This post follows a small binder, 78 residues long, as it is mutated against a luciferase-like domain-containing protein from bacteria. Everything here comes from computation, structures and outcomes alike; nobody has measured binding for any of these designs.

Target sequence: MDFGFVFMGDCHIHPEVKYAEDHGFSHAWLYDSQMLGSEVYAALALCADRTDSIKLGTGVTNPASRIAPLSACGIATINSLAPGRAIMGIGTGNTTRRTMGMPAARVAELEDHVRVCRSLFDGEITDYSEGDRHRKIKFLNPDLGFINIEDRIPIYIAASGPRVAQLAGRIADGVILFGAVSPSIIKWLVGHVRQGAEEAGRNPDDIYILSMTAFYLTENDEEIATRAVREAVGPMVASASNIFALSCRKDPSVLPGDLRDELMAFADVYREPDAPVETRHLKLYSGYLQYLKDEHEALMTKKIIQATTLTGTRNEVIGMIEEIRDAGVDQVAIQPILETRSVVDQVASEIMPRFK

Starting binder sequence: NYELYLVLAEFEYILSRWGFDSDSEFADKVADEVYDYLDNLDPSLSDEDKVAELKAFILSALERIADKFGYDVDDLIR

This is the structural model for those sequences.
């Protein structure tokens, strides 16, 4: 089991990433959400310059914020600063786009973006289109050392629903699951990844799987029911459960049966029908992933908290990570809810020794 | 006509609330028809008539999506 760390894109986070590296964390991921955090490649460049061995990635970028050649150039620049350590994590841009009131990218747009990036990383000439303009492109002078495509850059796809999970199985080096802690959620999504891989003639076991979520150790069984824990992890619970609910809202029977009702309770948590559509997102996504809204607190049951986050006593969380591993996950990537270095110390001393 | 693009934004919001914008090939094709309809609106129509035409087409598009998946269109809009 590999352990990763995940943050909002933050140009000041590199000392914490170095601290995580020094304590056995193998990966650091930065969210690419320009309305919520720093420009992600600027933040990653500082991380790359200030670390020695930790793998660094976007967790995740999207096709709509940048043209594919810019996405490819950005991560290849990180790979020049940190040879062989850069990973492109990419998804449809649910958070980034919704915080601007724009639709997420379609699966076909994500697929095409990945195709272009992959071809550029391989040093190939590839087709590239902007509307009706069709051209062939490549990185022209990779030998000059401004970018590094000699050390392979893996592409991981974020998947929260069946269709994107099947795409990831067809074309990705890895899959990023968001808020997937329950074995039933993991097996559901990994099943679609494996189906996609098999349809593409790939060995499904070659695909690296990670789950990103919040981490919170409680002192006792009663603490998880407190407002303090709900405030701490509730933003992640609401975001992940909403994403799962929406991915299958048109046919909820596709969701894992043991969690269907709990997940579907989150389908409308980001709804504001009375707000004008051009500004609705400003109200809906204020504090997204950061603050628990009062109207969401009643939905924060122990069941859904533990299905979507690593929250519980030390023994419960160790058991959850064992089940995650046994469900086919290679990495847990944790967002620190409490002070970052305290969380790093806690994971390194109390959790990691059980998985070495 | 700014109002046309607000009507389109509402359509996109509805699709997003139902997960159609990222996980339905059928809904993608229907959305393309809406975009094409907007691009081909009769330029001689008044701004108000253009908005009314687009709203009617979007309602028809949502009815097709609702029928495909076995829902009442009012449930999608609500």
């Amino acid at each position: 089991m590999d352990f990763g760390f995940v943050f909002m894109g933050d140009c000041h986070i590199h000392p914490e990433v170095k601290y995580a590296e020094d304590h056995g964390f193998s990966h650091a991921w930065l969210y690419d959400s320009q309305m919520l955090g720093s420009e992600v490649y600027a933040a990653l460049a500082l991380c790359a310059d200030r670390t020695d061995s930790i793998k660094l990635g976007t967790g995740v970028t999207n096709p709509a914020s940048r043209i594919a050649p810019l996405s490819a150039c950005g991560i290849a620049t990180i790979n020049s600063l940190a040879p062989g350590r850069a990973i492109m994590g990419i998804g449809t841009g649910n958070t980034t786009r919704r915080t601007m009131g724009m639709p997420a990218a379609r699966v076909a747009e994500l697929e095409d973006h990945v195709r272009v990036c992959r071809s550029l990383f391989d040093g190939e000439i590839t087709d590239y289109s902007e509307g009706d303009r069709h051209r062939k492109i490549k990185f022209l002078n990779p030998d000059l050392g401004f970018i590094n495509i000699e050390d392979r850059i893996p592409i991981y796809i974020a998947a929260s629903g069946p269709r994107v999970a099947q795409l990831a199985g067809r074309i990705a080096d890895g899959v990023i699951l968001f808020g997937a802690v329950s074995p039933s959620i993991i097996k559901w999504l990994v099943g679609h990844v494996r189906q996609g891989a098999e349809e593409a003639g790939r060995n499904p076991d070659d695909i690296y799987i990670l789950s990103m979520t919040a981490f919170y150790l409680t002192e006792n069984d009663e603490e998880i029911a407190t407002r303090a824990v709900r405030e701490a992890v509730g933003p992640m619970v609401a975001s992940a459960s909403n994403i799962f609910a929406l991915s299958c809202r048109k046919d909820p029977s596709v969701l894992p049966g043991d969690l269907r009702d709990e997940l579907m309770a989150f389908a409308d948590v980001y709804r504001e029908p009375d707000a004008p559509v051009e500004t609705r997102h400003l109200k809906l996504y204020s504090g997204y992933l950061q603050y628990l809204k009062d109207e969401h607190e009643a939905l924060m049951t122990k069941k859904i908290i533990q299905a979507t986050t690593l929250t519980g006593t030390r023994n419960e969380v160790i058991g959850m990570i064992e089940e995650i591993r046994d469900a086919g996950v290679d990495q847990v990537a944790i967002q620190p809810i409490l002070e970052t270095r305290s969380v790093v110390d806690q994971v390194a001393s109390e959790i990691m020794p059980r998985f070495k | 006509n700014y109002e046309l693009y607000l009507v389109l934004a509402e359509f996109e919001y509805i699709l997003s609330r139902w997960g159609f914008d990222s996980d339905s090939e059928f809904a993608d094709k229907v959305a393309d028809e809406v975009y094409d309809y907007l691009d081909n609106l009769d330029p001689s129509l008044s701004d108000e008539d253009k908005v009314a035409e687009l709203k009617a087409f979007i309602l028809s598009a949502l009815e097709r999506i609702a029928d495909k998946f076995g829902y009442d269109v009012d449930d999608l809009i609500r």

In the modelled complex, the binder's first helix does much of the work. Leu6, Ala9 and Glu10 rest against the target's Val277, Glu10 also pairs its charge with Arg280, and Tyr13, Arg17 and Trp18 continue the contact towards Arg249 and Arg271. The loop that follows brings Phe20, Asp23 and Ser24 to the target's Lys250. On the second helix, Asp28 and Asp32 form salt bridges with Arg106, and Asp28 forms another with Arg163. Near the binder's C-terminus, Phe69 and Tyr71 also meet Lys250. The target surface is rich in arginine and lysine, so charge is worth watching.

Each step tries one or two mutations on the best design so far, which we call the baseline.

## Step 1: position 17

Arg17, on the binder's first helix, lies against the target's Arg271, and its backbone hydrogen-bonds to Arg249. Both target residues carry the same positive charge as Arg17. If Arg17Glu were made, would binding to the target suffer?

Yes, binding is predicted to suffer, and the baseline stays as it is. Glu17 keeps the backbone hydrogen bond and gains a salt bridge with Arg271. Elsewhere, however, the binder's Asp23 loses its salt bridge and backbone hydrogen bond to Lys250. Those losses may outweigh the new charge pair, though the contacts don't settle it.

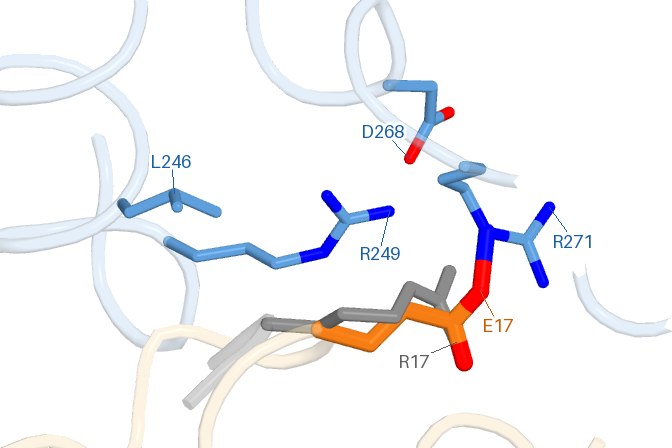
Arg17Glu beside the target's Arg249, Asp268 and Arg271, with the old side chain in gray, the new one in orange and target residues in blue. Only one of the repeated predictions is pictured each time, with dashes for its possible hydrogen bonds; the text counts only contacts that most of the models share.

## Step 2: positions 20 and 23

Two loop residues change together here: Phe20Met and Asp23Glu. Phe20 lies on the target's Lys250. Asp23 forms a salt bridge with that same lysine, its backbone hydrogen-bonds there too, and its side chain hydrogen-bonds to the backbone of Arg163. With respect to the target, does the double variant bind more tightly than the baseline?

Yes, it is predicted to bind more tightly, so Met20 and Glu23 are carried forward. Met20 still covers Lys250. Glu23 now touches Gly161, Pro162, Arg163 and Ser247, and its side chain hydrogen-bonds to the backbone of both Arg163 and Val164. The salt bridge with Lys250 is gone, but the backbone hydrogen bond remains. Glutamate's longer side chain probably helps it reach more of the surface, though this step alone can't divide the credit between the two mutations.

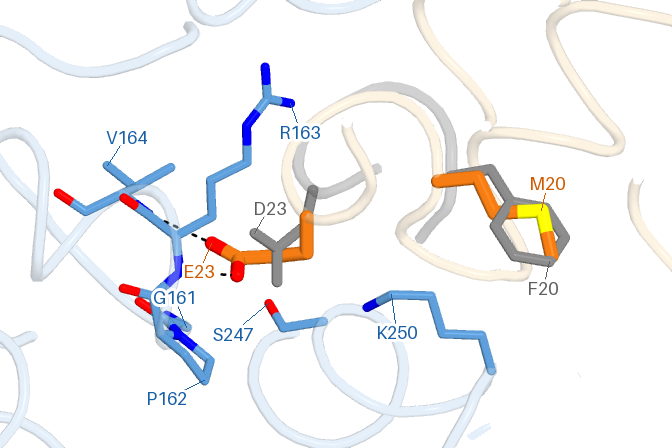
Phe20Met and Asp23Glu near the target's Gly161, Pro162, Arg163, Val164, Ser247 and Lys250.

## Step 3: position 24

Ser24 is a small polar loop residue that sits against the target's Lys250. Can you tell me whether Ser24Val improves or worsens binding to the target?

It worsens it, by a large predicted margin, and the baseline is kept. Val24 still touches Lys250, but contacts around it fall away: Trp18 leaves Lys250, Leu6 leaves Val277, and the backbone hydrogen bond between the binder's Gly19 and the target's Leu246 disappears. Valine is bulkier than serine, and this tight stretch of loop may not have room for it.

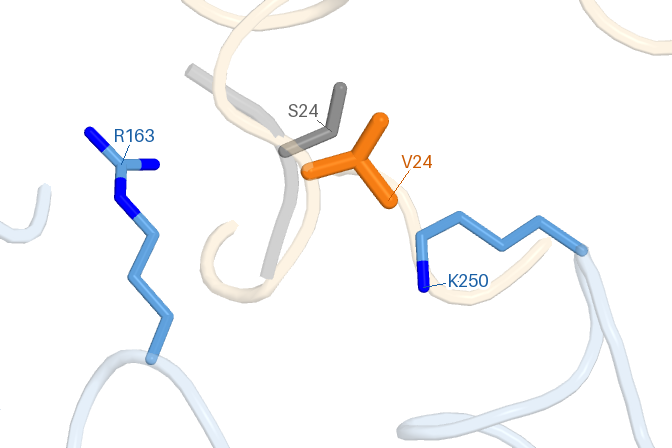
Ser24Val next to the target's Arg163 and Lys250.

## Step 4: positions 10 and 12

On the first helix, Glu10 touches the target's Val277 and forms a salt bridge with Arg280, while Glu12 lies against Pro103. If Glu10Arg and Glu12Leu were made together, would binding to the target suffer?

Yes, the prediction is that binding would suffer badly, so neither mutation is kept. The model doesn't settle on a reliable placement for this variant, so its new contacts can't be read. One plausible factor is charge: an arginine at position 10 would face Arg280 with a like charge instead of an opposite one. The pair was tried only together, so the blame can't be assigned to either.

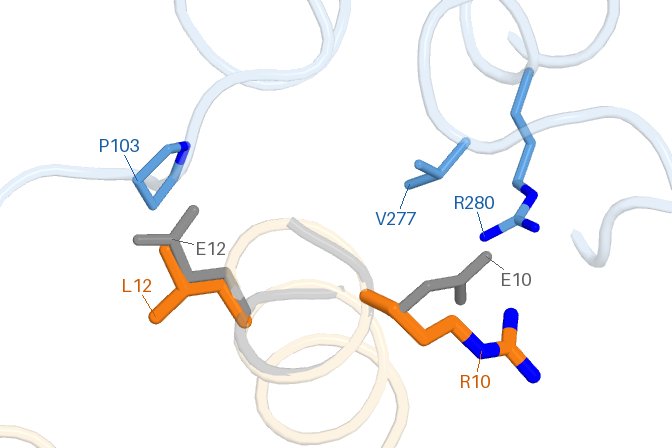
Glu10Arg and Glu12Leu, laid onto the earlier design's pose, near the target's Pro103, Val277 and Arg280.

## Step 5: position 24 again

The baseline still has Ser24 against the target's Lys250. This time the replacement is polar but longer: Ser24Gln. With respect to the target, does this variant bind more tightly than the baseline?

No; binding is predicted to be far weaker, and serine stays. The variant has no trustworthy modelled pose, so there are no new contacts to discuss. Still, valine is nonpolar and glutamine is polar, and both fare very poorly here. What they share is being larger than serine, which hints that size matters at this position.

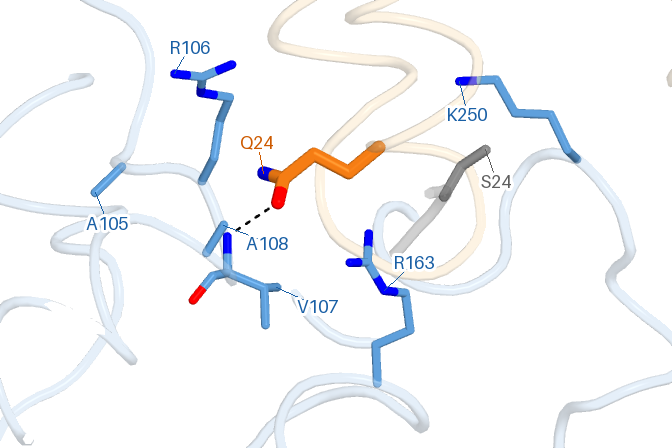
Ser24Gln near the target's Arg106, Arg163 and Lys250.

## Step 6: position 23 on its own

Glu23 reaches Gly161, Pro162, Arg163 and Ser247 on the target, and hydrogen-bonds to the backbone of Arg163 and Val164. Glu23Asp restores the starting residue while leaving Met20 in place. Can you tell me whether it improves or worsens binding to the target?

It is predicted to worsen it, so Glu23 stays. Asp23 holds on to Arg163 and to the backbone hydrogen bond with Lys250, but it loses touch with Gly161, Pro162, Val164 and Ser247. Trp18 and Met20 also come away from Lys250. The charge is the same, so the shorter side chain is the likely cause. This step isolates position 23: with Met20 present, glutamate is favored over aspartate.

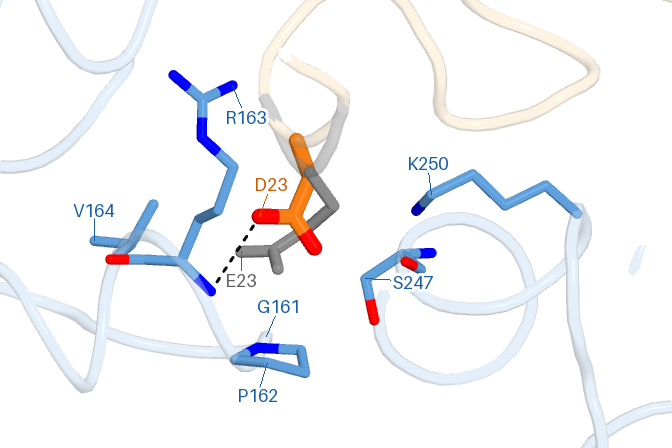
Glu23Asp near the target's Gly161, Pro162, Arg163, Val164, Ser247 and Lys250.

## Step 7: positions 18 and 23

Trp18, near the end of the first helix, spreads over the target's Arg249 and Lys250. Here Trp18Tyr joins Glu23Asp, which again shortens the acid that contacts the stretch from Gly161 to Val164. If both were made, would binding to the target suffer?

Yes, binding is predicted to suffer heavily, and the baseline stands. Tyr18 still meets Arg249 but no longer Lys250. Met20 and Ser24 lose Lys250 as well, and Gly19 loses its backbone hydrogen bond to Leu246. Glu23Asp alone brought a more modest predicted loss, so the smaller aromatic ring at position 18 probably adds a cost of its own.

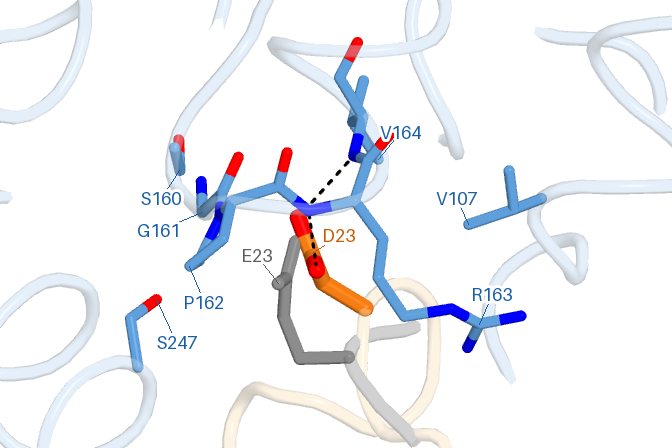
Glu23Asp, from the variant that also carries Trp18Tyr, near the target's Gly161, Pro162, Arg163 and Val164.

## Step 8: positions 7 and 23

Val7 is on the first helix but makes no lasting contact with the target. Val7Ala is paired with the same Glu23Asp change. With respect to the target, does this double variant bind more tightly than the baseline?

No; binding is predicted to be much weaker, and the baseline is unchanged. Ala7 doesn't touch the target either, and Asp23 keeps only Pro162 and Arg163. The drop is larger than for Glu23Asp alone, which suggests that Val7 matters despite its distance from the target. Perhaps the smaller alanine weakens packing inside the binder, but the contacts can't confirm that.

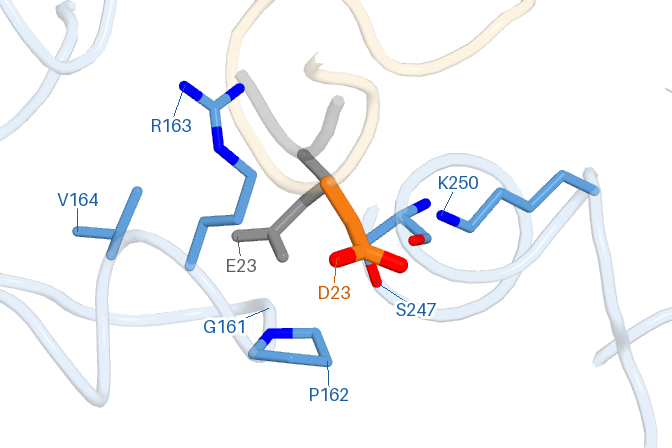
Glu23Asp, from the variant that also carries Val7Ala, near the target's Pro162, Arg163, Ser247 and Lys250.

## Step 9: positions 23 and 32

Glu23 makes its broad set of contacts around the target's Arg163, and Asp32, on the second helix, forms a salt bridge with Arg106. Can you tell me whether Glu23Ile with Asp32His improves or worsens binding to the target?

It worsens it, with a large predicted loss, so both acids remain. The modelled pose is too uncertain to interpret. The two mutations remove two negative charges from a binder facing a strongly positive surface, which may be part of the reason. How much each contributes is unknown.

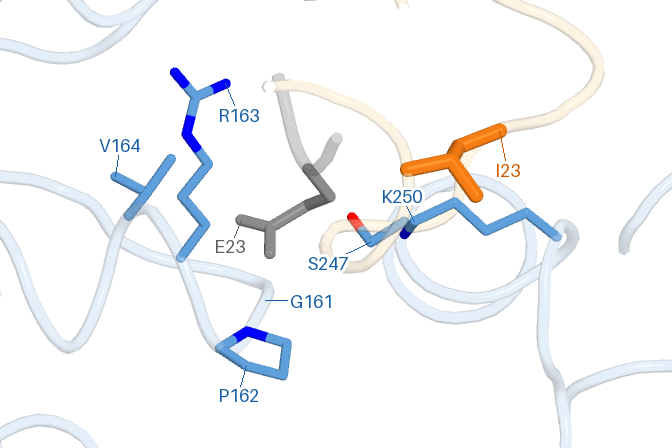
Glu23Ile, laid onto the earlier design's pose, near the target's Pro162, Arg163, Ser247 and Lys250.

## Step 10: positions 19 and 23

Gly19 opens the loop after the first helix, where its backbone hydrogen-bonds to the backbone of the target's Leu246. Glu23 is the loop acid seen above. If Gly19His and Glu23Ser were made, would binding to the target suffer?

Yes, a severe loss is predicted, and the baseline carries on. Again, no dependable pose emerges. Histidine puts a bulky side chain where glycine has none, while serine is both shorter than glutamate and uncharged. Either change could plausibly hurt, and the pair doesn't separate them.

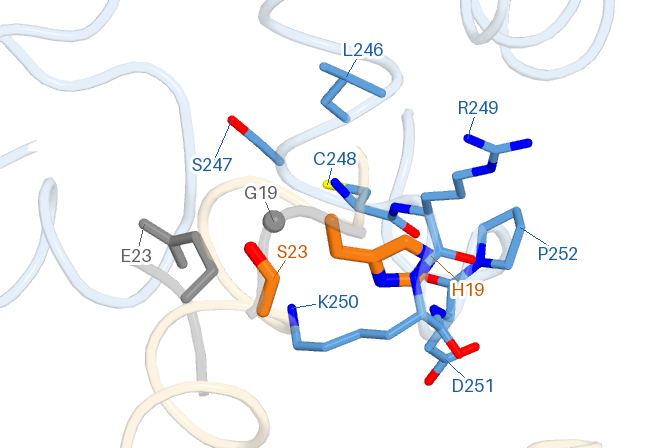
Gly19His and Glu23Ser, laid onto the earlier design's pose, near the target's Leu246, Ser247, Arg249 and Lys250.

## Step 11: positions 32 and 78

Asp32 pairs its charge with the target's Arg106. At the binder's last residue, Arg78 hydrogen-bonds to Arg271 through its backbone. With respect to the target, does the variant with Asp32Asn and Arg78Pro bind more tightly than the baseline?

No; binding is predicted to be weaker, and neither mutation is kept. Asn32 still reaches Arg106, with a hydrogen bond replacing the salt bridge. Pro78 makes no lasting contact. The lost link to Arg271 is therefore a candidate cause, though the pair leaves this open.

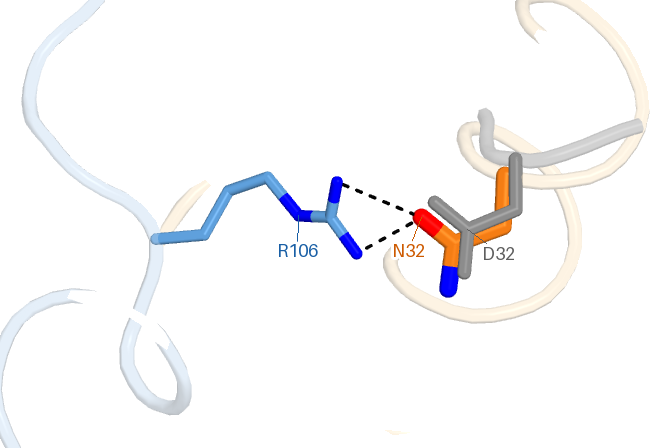
Asp32Asn beside the target's Arg106.

## Step 12: positions 18 and 69

Trp18 covers the target's Arg249 and Lys250, and Phe69, on the third helix, also lies on Lys250. Can you tell me whether Trp18Ser with Phe69Asp improves or worsens binding to the target?

The prediction is that it worsens it, so both aromatics stay. Ser18 merely grazes Leu246 and Arg249, whereas Asp69 remains against Lys250. Met20 and Ser24 lose that lysine, and Gly19 loses its hydrogen bond to Leu246. Ser16 gains one to Arg98, evidently without making up the difference. Replacing a large aromatic with tiny serine is a likely contributor, but the role of Phe69Asp remains unclear.

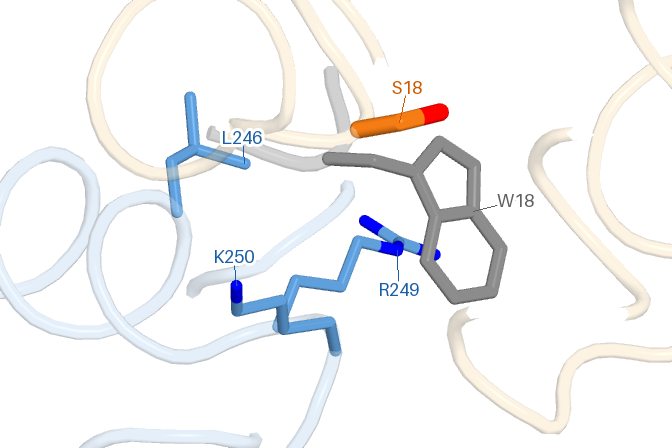
Trp18Ser near the target's Leu246, Arg249 and Lys250.

## Step 13: positions 9 and 78

Ala9 nestles against the target's Val277 from the first helix, and Arg78 holds Arg271 through a backbone hydrogen bond. If Ala9Ile and Arg78Glu were made, would binding to the target suffer?

Yes, it is predicted to suffer greatly, and the baseline is retained. The variant's pose can't be relied on, so the contacts don't explain the result. Isoleucine's extra bulk against Val277 is one possible problem, but the separate effects are unknown.

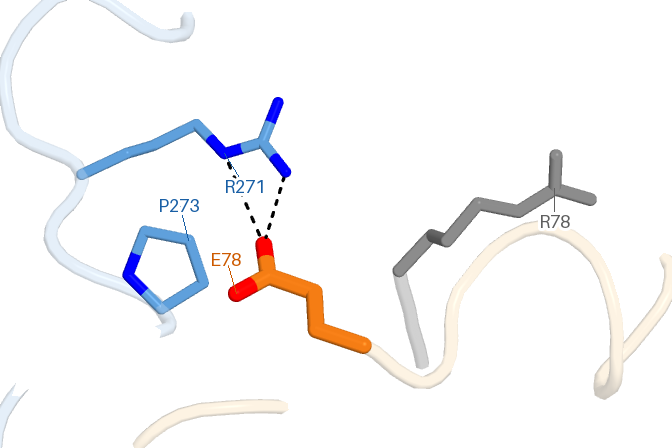
Arg78Glu, from the variant that also carries Ala9Ile, near the target's Arg271 and Pro273.

## Step 14: position 17 again

Arg17 still sits close to two target arginines, touching Arg271 and hydrogen-bonding to Arg249 through its backbone. Arg17Ile removes the charge altogether. With respect to the target, does this variant bind more tightly than the baseline?

No; binding is predicted to be far weaker, so arginine stays. Ile17 still touches Arg271, but the backbone hydrogen bond to Arg249 is lost, along with Leu6's contact with Val277, Trp18's with Lys250 and Gly19's with Leu246. A nonpolar side chain probably suits this charged, polar setting poorly. Easing the like-charge crowding has not paid off with either replacement.

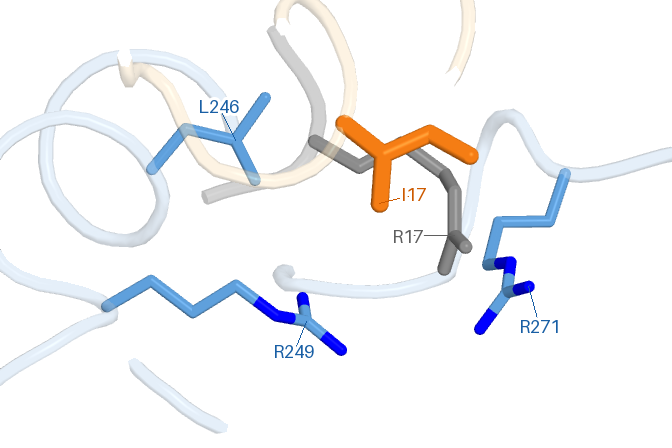
Arg17Ile near the target's Leu246, Arg249 and Arg271.

## Step 15: positions 69 and 78

Phe69 lies on the target's Lys250, and Arg78's backbone hydrogen-bonds to Arg271. Can you tell me whether Phe69Met with Arg78Met improves or worsens binding to the target?

It worsens it, and the predicted drop is large; the baseline is unchanged. Met78 keeps the backbone hydrogen bond, but Met69 has no lasting contact with the target. Met20 also leaves Lys250, and Gly19 leaves Leu246. Losing the aromatic ring over Lys250 is a reasonable suspect, though the two mutations were not separated.

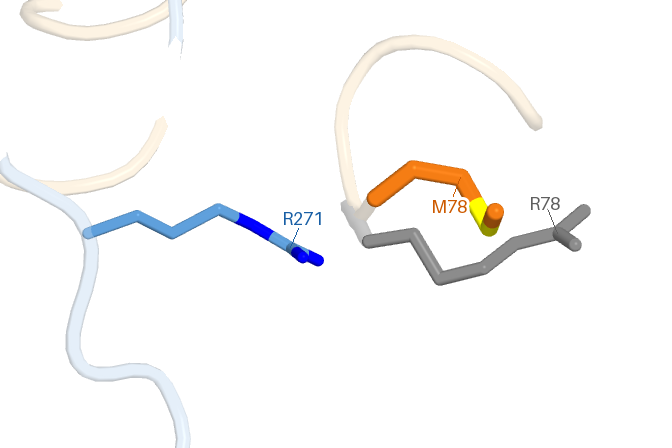
Arg78Met, from the variant that also carries Phe69Met, near the target's Arg271.

## Step 16: positions 13 and 32

Tyr13 on the first helix rests against the target's Arg280, and Asp32 forms its salt bridge with Arg106. If Tyr13Trp and Asp32Asn were made, would binding to the target suffer?

No, it is predicted to hold about steady, and with no gain the baseline stays. Trp13 keeps Arg280 and adds Leu284 and Tyr285, as a larger aromatic might. Asn32 trades the salt bridge with Arg106 for a hydrogen bond. Both changes may be tolerated, or a small gain may be hiding a small loss.

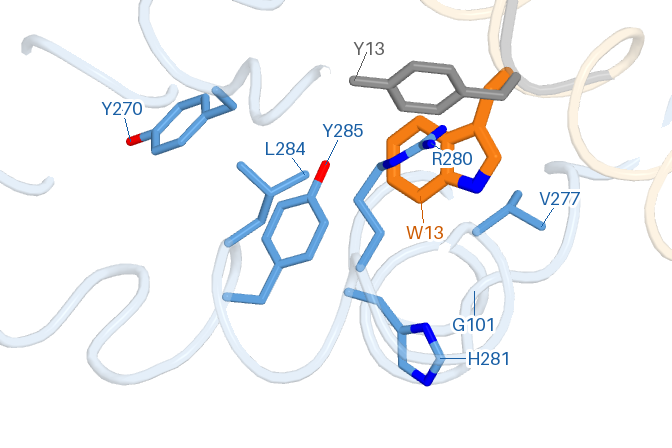
Tyr13Trp near the target's Arg280, Leu284 and Tyr285.

## Step 17: position 54

Leu54 is on the third helix, with no lasting contact with the target. With respect to the target, does the Leu54Phe variant bind more tightly than the baseline?

Yes, it is predicted to bind more tightly, and Phe54 joins the design. Phe54 doesn't touch the target either, so interface contacts can't explain the gain. The larger aromatic side chain may improve packing within the binder, but that is a guess.

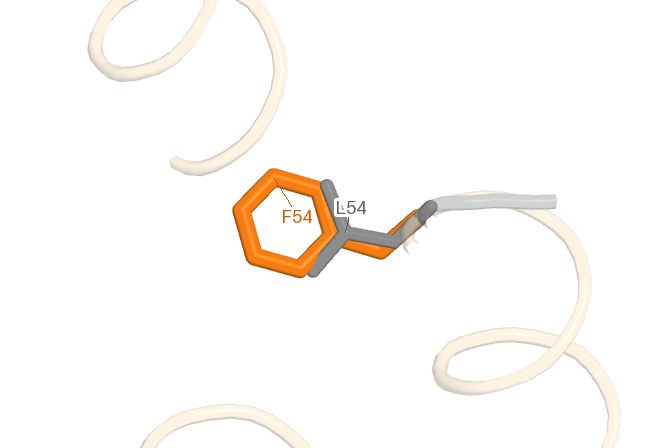
Leu54Phe on the binder's third helix, with no target residue close enough to be drawn.

## What this target wants from a binder

The best design overall is the one from the last step. It differs from the start by Phe20Met, Asp23Glu and Leu54Phe, and is predicted to bind far better.

Final binder sequence: NYELYLVLAEFEYILSRWGMDSESEFADKVADEVYDYLDNLDPSLSDEDKVAEFKAFILSALERIADKFGYDVDDLIR

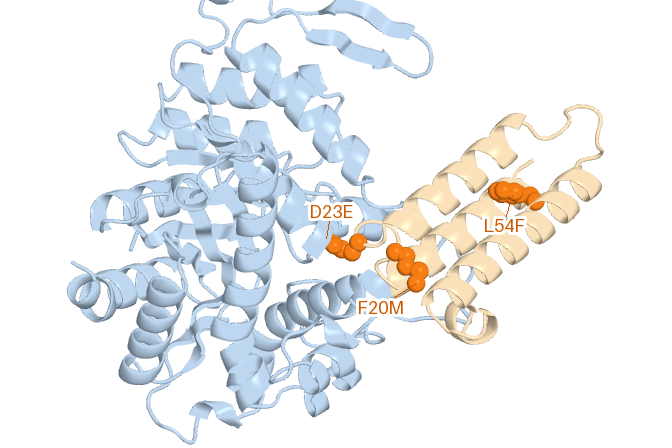
The whole final complex, with the target in pale blue, the binder in pale orange and the three changed side chains as orange spheres.

The predictions favor a binder that answers this basic surface with well-placed acids. Position 23 is the clearest case: glutamate, long enough to span Gly161 to Val164, is preferred to aspartate, and the variants with isoleucine or serine there also fare badly, though each carried a second mutation. Glu10, opposite Arg280, and Asp28, between Arg106 and Arg163, fit the same pattern, but Glu10 was changed only alongside Glu12, and Asp28 was never tested. Asp32 looks more forgiving, since asparagine still reaches Arg106.

Charge isn't everything. Position 17 favors arginine over glutamate or isoleucine, despite the target arginines nearby. Position 24 wants something small: serine is far better than valine or glutamine. Gly19 is probably best left alone, for its backbone contact with Leu246.

Around Arg249 and Lys250, broad side chains seem to help. Tryptophan at 18 looks better than tyrosine or serine, and phenylalanine at 69 is the safer choice, though neither was tested alone. Position 13 may accept tyrosine or tryptophan.

Finally, residues away from the interface count too. Phe54 brings a predicted gain without touching the target, and Val7 appears worth keeping. What the predictions advise against is bulk in the tight loop, shortened acids at position 23, and trimming the large aromatics that cover the target's basic residues.